The site posed a problem of charge. On this nucleotidyltransferase domain-containing protein from Desulfobulbus sp., aspartates and glutamates lay among basic side chains and a few hydrophobic patches, and a binder covering them had to compensate for the water they would lose.

Target sequence: MNDRLLSASGLNVVALDLLRETLAATPMLRRAWLFGSRAKGTARSNSDIDIAVEGLTQSLAVESLRDRLNELPLPYVVDVQSLENIKNAKLSEHISRCGLLLFEGKRDLRDTAV

The starting design was a 76-residue minibinder that met the site with two helices: SRRERRRRGIRLLRRALRRYRRFRNRKRVEYRRYSSAPPPTPQSRDDAEEALGKVERTGAHIEEVEAELAELERLL

All structures and effects on binding here were computed, so they are plausible estimates and not measurements. Each mutant was built from and compared with the template, the best design up to that point.

## Mutant 1

Asparagine went in place of Tyr20, which reached from the binder's first helix to pack against and hydrogen-bond with target Glu63 and Arg66. With this mutation, predicted binding went up. Asn20 only grazed those residues, while binder Ala16 gained contact with target Glu63, and binder Phe23 with target Asp79. Removing the large ring may have let the helix settle better. The mutant became the template.

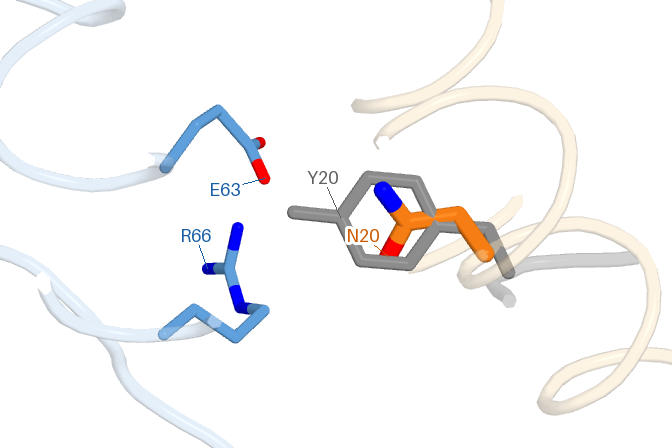
Asparagine (orange) in place of Tyr20 (gray), with target Glu63 and Arg66 in blue. Dashes in these pictures mark polar contacts in a single prediction; the discussion ignores those that don't recur across predictions.

## Mutant 2

Leucine went in place of Phe23, which lay against target Asp48, Val77 and Asp79, and tyrosine in place of Lys54, which formed salt bridges with target Asp48 and Asp50. Our model estimated that the pair greatly diminished binding. It could not place the binder reliably. Loss of the ring, the positive charge or both may have been responsible.

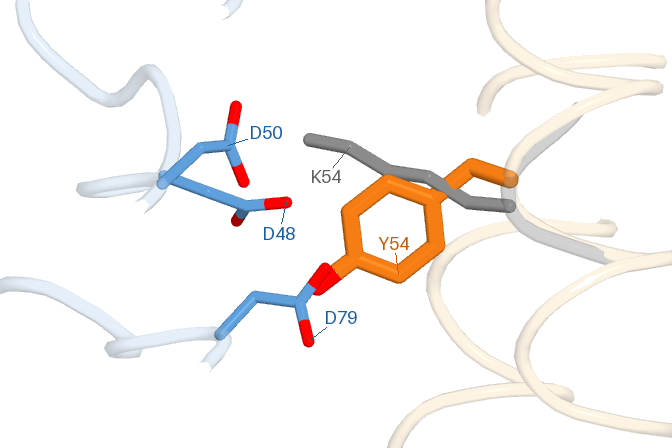
Tyrosine in place of Lys54, overlaid on the template's pose near target Asp48, Asp50 and Asp79.

## Mutant 3

Isoleucine went in place of Val55, a second-helix residue without lasting target contact. The mutation had essentially no effect on predicted binding. Ile55 also stayed clear of the target, and the template was kept.

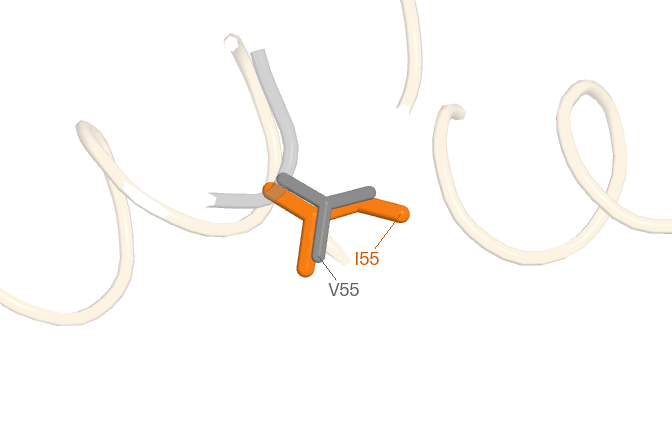
Isoleucine in place of Val55, with no target residue near enough to draw.

## Mutant 4

This mutant had glutamate in place of Pro38, in a loop off the interface, and aspartate in place of His61, which hydrogen-bonded from the second helix to target Glu63. With both changes, computed binding rose. Asp61 formed a salt bridge with target Arg66 and a hydrogen bond with target Gln81, while Glu38 found no steady partner. The new bonds offered a plausible reason, though neither mutation was tested alone. Both were carried forward.

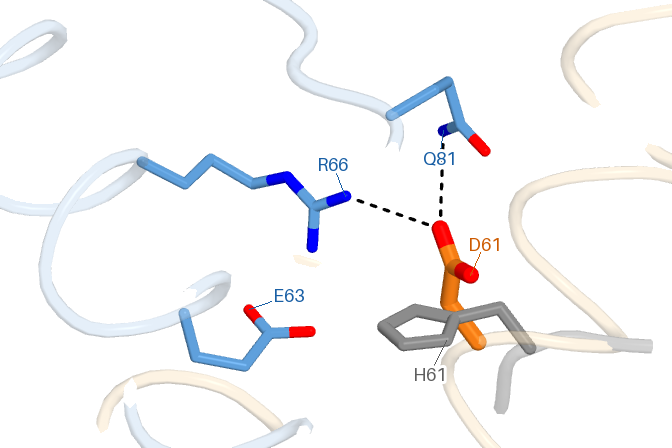
Aspartate in place of His61, with target Glu63, Arg66 and Gln81.

## Mutant 5

Isoleucine went in place of Arg57, which paired with target Asp79 and lay against target Gln81 and Leu91, and threonine in place of Glu64, which brushed target Ser59. The model estimated a large loss of binding. No dependable pose emerged. Isoleucine could not balance the target's carboxylates as arginine had, which was one possible cause.

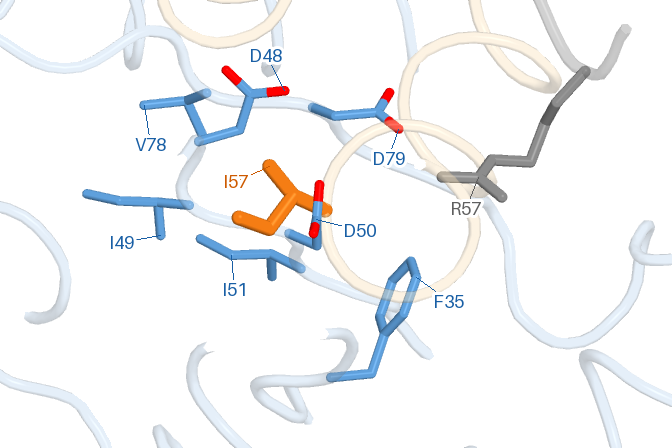
Isoleucine in place of Arg57, overlaid on the template's pose near target Phe35, Asp48, Asp50 and Asp79.

## Mutant 6

Glutamine went in place of Tyr34, which rested on target Arg44, and tyrosine in place of Arg57, the partner of target Asp79. The mutations sharply weakened predicted binding. The binder's position became uncertain. Tyrosine's bulk perhaps could not stand in for a charge, although Gln34 may have contributed.

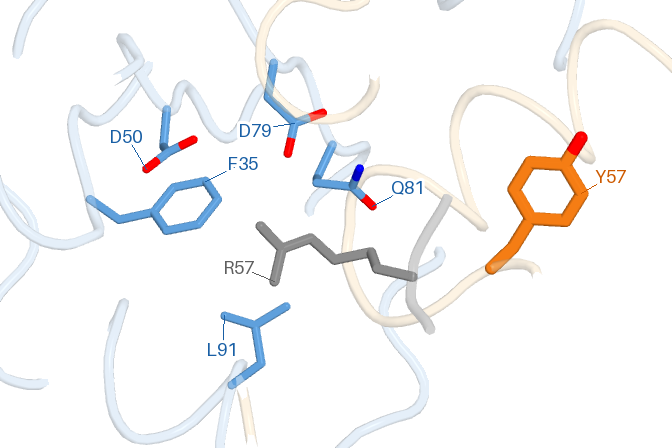
Tyrosine in place of Arg57, overlaid on the template's pose near target Phe35, Asp50, Asp79 and Gln81.

## Mutant 7

Arginine went in place of Ala16, which touched target Glu63, and histidine in place of Arg57, opposite target Asp79. With these changes, modelled binding fell steeply. Again there was no trustworthy pose. Histidine, short and mostly neutral, may have left the aspartate unpaired, and Arg16 may have crowded the interface.

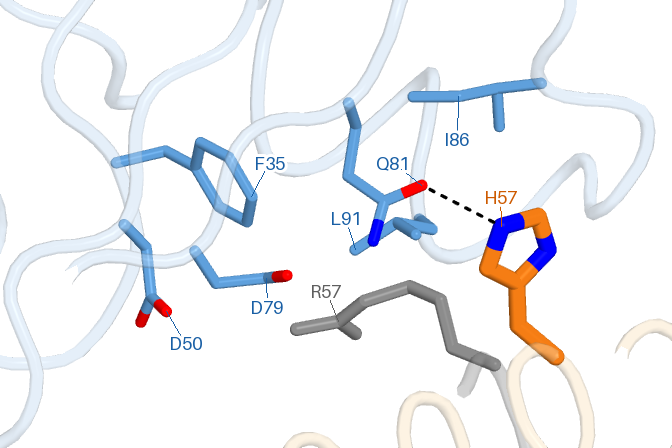
Histidine in place of Arg57, with target Phe35, Asp50, Asp79 and Gln81.

## Mutant 8

Isoleucine went in place of Leu12, which packed against target Leu60, Glu63 and Ser64, and histidine in place of Asn20, by now hydrogen-bonded to target Glu63. Our model estimated that binding hardly changed. Ile12 kept only target Leu60, whereas His20 hydrogen-bonded to target Glu63 and Arg66. Gains and losses may have cancelled, and neither mutation was kept.

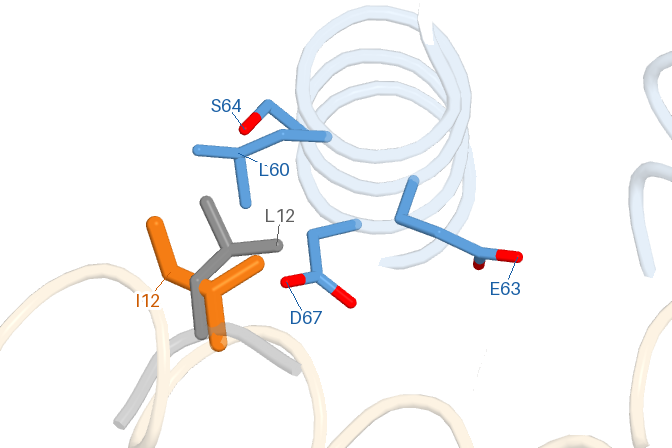
Isoleucine in place of Leu12, with target Leu60, Glu63, Ser64 and Asp67.

## Mutant 9

This mutant had proline in place of Glu50, which sat near the like charge of target Asp50, and leucine in place of Glu68, which skimmed target Ser59 and Leu60. The pair weakened predicted binding. Pro50 made no lasting contact, and Leu68 remained marginal. Proline lacks a backbone amide hydrogen, so strain in the second helix may have outweighed any relief from repulsion.

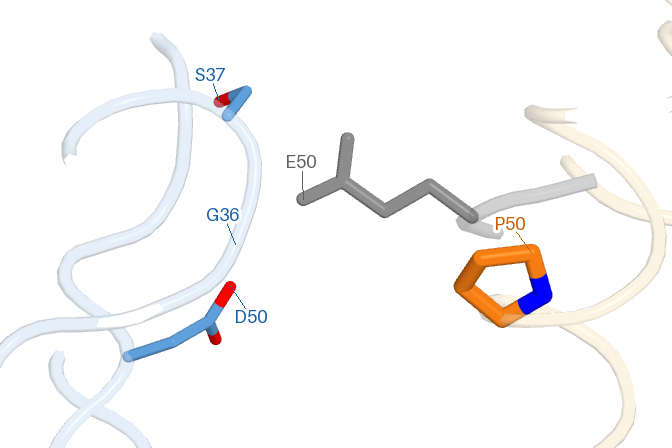
Proline in place of Glu50, with target Gly36, Ser37 and Asp50.

## Mutant 10

Lysine went in place of Arg22, a first-helix residue with no regular partner on the target. With this swap, predicted binding stayed put. Lys22 preserved the charge and likewise remained unengaged, and the template stood.

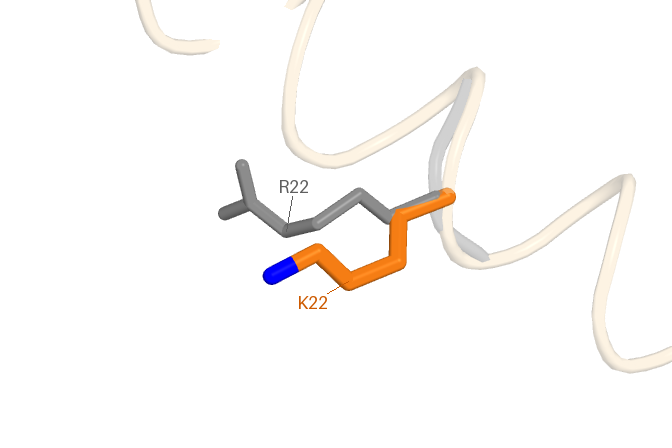
Lysine in place of Arg22, with no target residue in drawing range.

## Mutant 11

Serine went in place of Ala16 and isoleucine in place of Asn20, both of which contacted target Glu63. The model estimated about the same binding. Ser16 hydrogen-bonded to that glutamate, and Ile20 leaned on target Arg66. The serine's bond may have made up for the asparagine's. Neither was adopted.

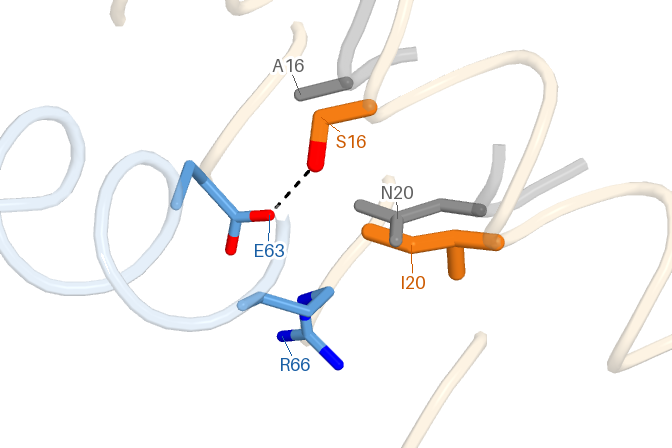
Isoleucine in place of Asn20 and serine in place of Ala16, with target Glu63 and Arg66.

## Mutant 12

Glutamate went in place of Gln43, which hydrogen-bonded to the backbone of target Thr42, and asparagine in place of Asp61, the partner of target Arg66 and Gln81. These mutations weakened computed binding. Glu43 lost its hold, and Asn61 made only glancing contacts. Since shapes were nearly preserved, altered charge and hydrogen bonding at either position probably mattered.

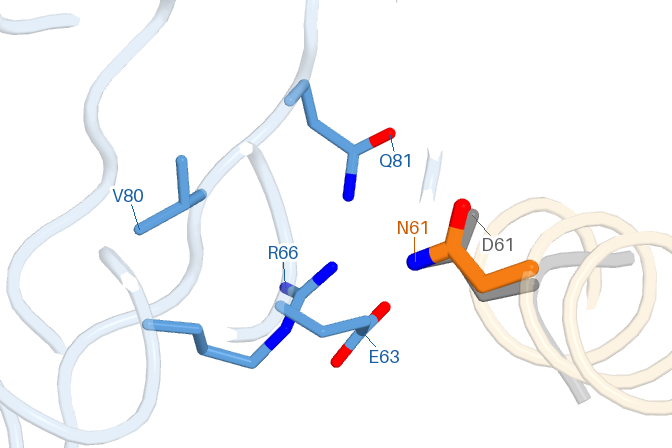
Asparagine in place of Asp61, with target Glu63, Arg66, Val80 and Gln81.

## Mutant 13

Valine went in place of Leu12, which covered target Leu60, Glu63 and Ser64, and glycine in place of Ala16, which met target Glu63. With both mutations, predicted binding went up. Val12 kept the leucine's partners, and Gly16 scarcely reached the target. Binder Arg19 gained a hydrogen bond to the backbone of target Glu63, while binder Arg57 traded packing against target Leu91 for Phe35. The smaller residues together may have let the helices approach more closely. This became the template.

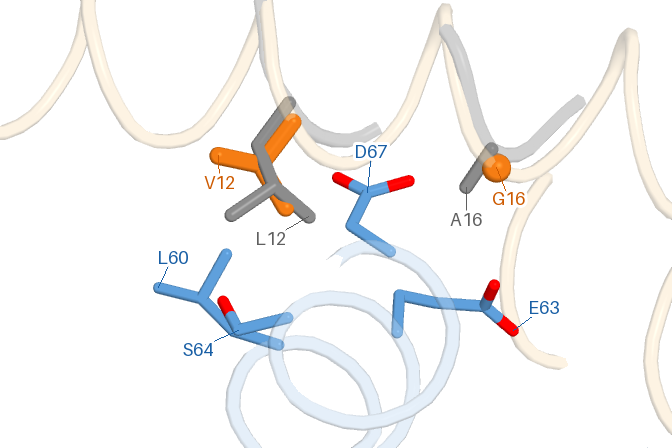
Valine in place of Leu12 and glycine in place of Ala16, with target Leu60, Glu63, Ser64 and Asp67.

## Mutant 14

Glutamate went in place of Tyr34, which now both packed against and hydrogen-bonded to target Arg44. Our model estimated no real change in binding. Glu34 formed a salt bridge with the same arginine, apparently an even trade, and tyrosine was retained.

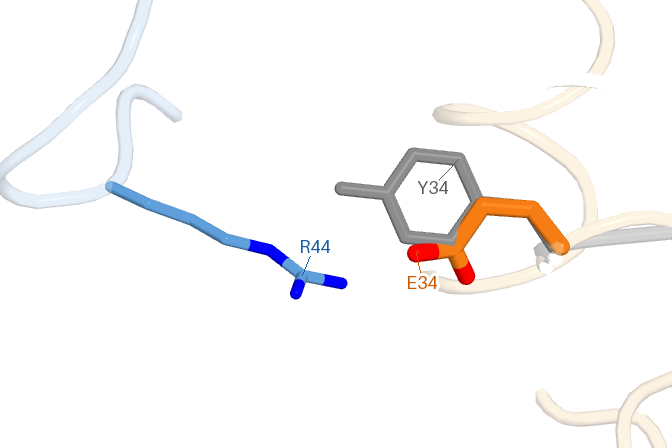
Glutamate in place of Tyr34, with target Arg44.

## Mutant 15

Glutamate went in place of Asp47, which formed a salt bridge from the second helix to target Arg44. The mutation had little effect on predicted binding. Glu47 hardly reached the arginine, and binder Tyr34 lost its packing there, so the contacts did not explain the tolerance. The template was unchanged.

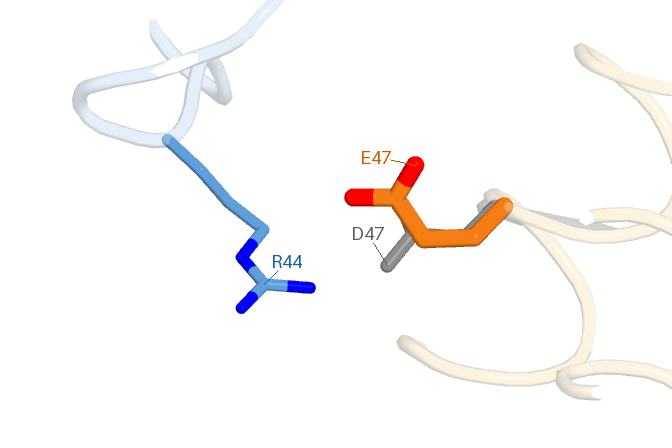
Glutamate in place of Asp47, with target Arg44.

## Mutant 16

Threonine went in place of Lys54, which bridged target Asp48 and Asp50. With this single change, modelled binding went down. Thr54 only brushed target Asp79, Gln81 and Leu91. New salt bridges elsewhere, including binder Arg26 to target Asp48, apparently could not replace a positive charge between the two aspartates.

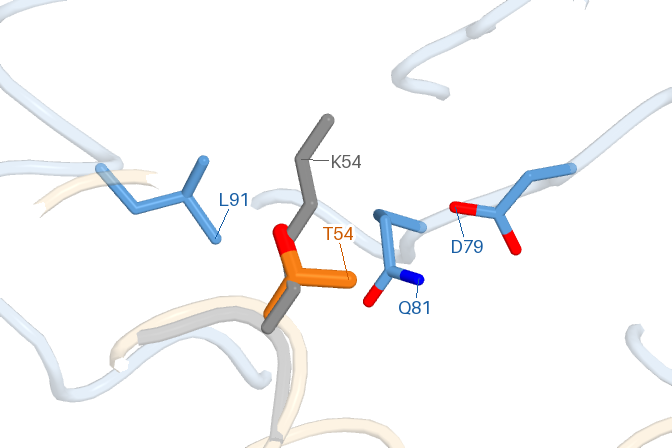
Threonine in place of Lys54, with the template overlaid on the mutant's pose near target Asp79, Gln81 and Leu91.

## Mutant 17

Tyrosine went in place of Arg15, the first-helix salt-bridge partner of target Asp67. The model estimated that binding held level. Tyr15 lay against the aspartate, suggesting that packing could substitute for this ion pair. It was not carried forward.

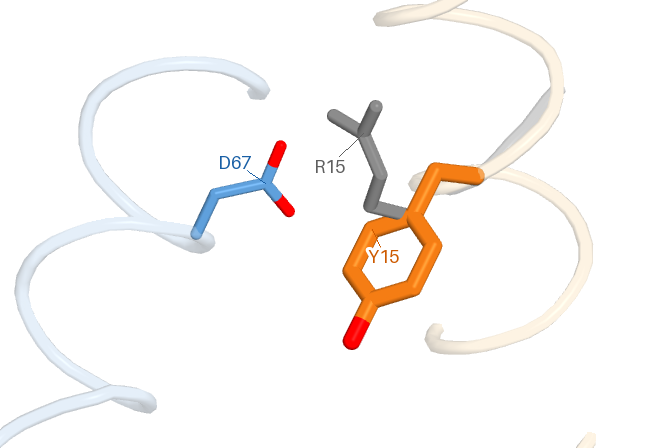
Tyrosine in place of Arg15, with target Asp67.

## Mutant 18

Serine went in place of Gly16, which grazed target Glu63, and isoleucine in place of Arg45, which lay off the interface. The pair weakened predicted binding. Ser16 touched target Glu63 and hydrogen-bonded to target Asp67, but binder Val12 and Arg19 lost their contacts with that glutamate. Serine had been tolerated in mutant 11, so it may have cost only the closer fit that glycine allowed. An effect of Ile45 could not be excluded.

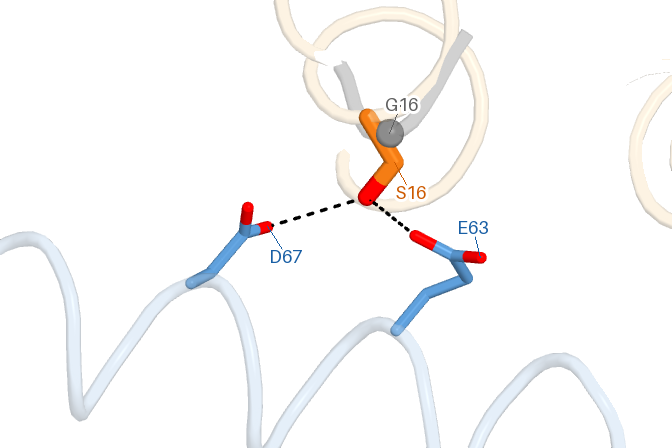
Serine in place of Gly16, with target Glu63 and Asp67.

## Mutant 19

Tryptophan went in place of Tyr34, the aromatic partner of target Arg44. With the larger ring, computed binding stayed about the same. Trp34 kept the packing without the hydrogen bond, which therefore seemed dispensable. The template was kept.

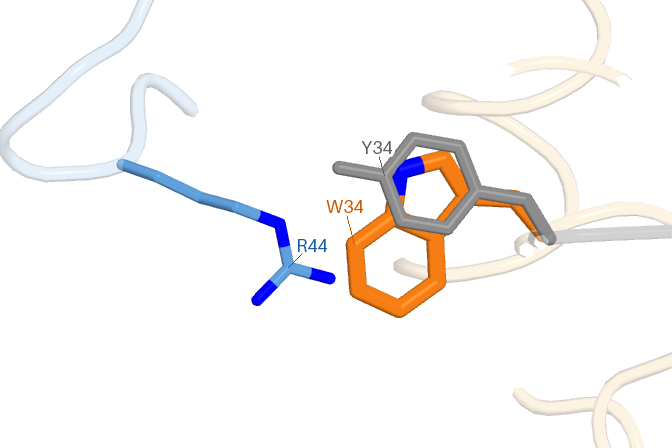
Tryptophan in place of Tyr34, with target Arg44.

## What the predictions favored

The best design was mutant 13, predicted to bind far better than the start. It had acquired Val12, Gly16, Asn20, Glu38 and Asp61.

Final sequence: SRRERRRRGIRVLRRGLRRNRRFRNRKRVEYRRYSSAEPPTPQSRDDAEEALGKVERTGADIEEVEAELAELERLL

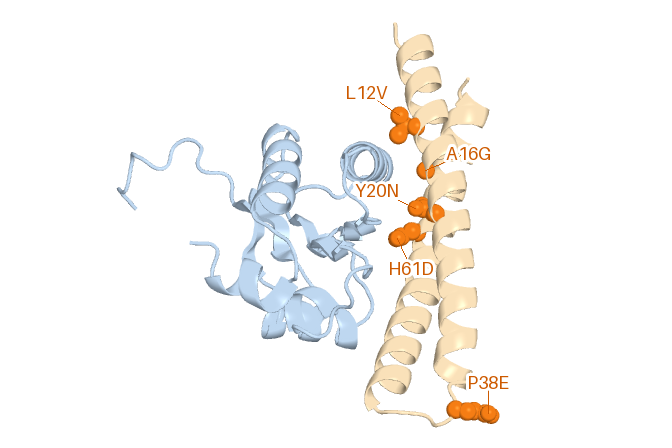
The final complex, with the target pale blue, the binder pale orange and side chains that differ from the start as orange spheres.

On the binder's second helix, the predictions favored matched charges. Long, positive Lys54 and Arg57 faced target Asp48, Asp50 and Asp79, while a short carboxylate at binder position 61 met target Arg66 and Gln81. Of these binder residues, only Lys54 was tested alone.

On the first helix, they favored compact residues against the target helix around Glu63: valine at 12 together with glycine at 16, and something smaller than tyrosine at 20. Binder Arg19 paired with target Glu63 and Asp67, and binder Phe23 laid a ring over target Val77. Binder positions 15, 34 and 47 tolerated the substitutions tried.

The predictions argued against removing the charge at binder position 54 and, on the evidence of paired mutations, against neutralizing 57 or 61, adding bulk at 16, or putting proline within the second helix.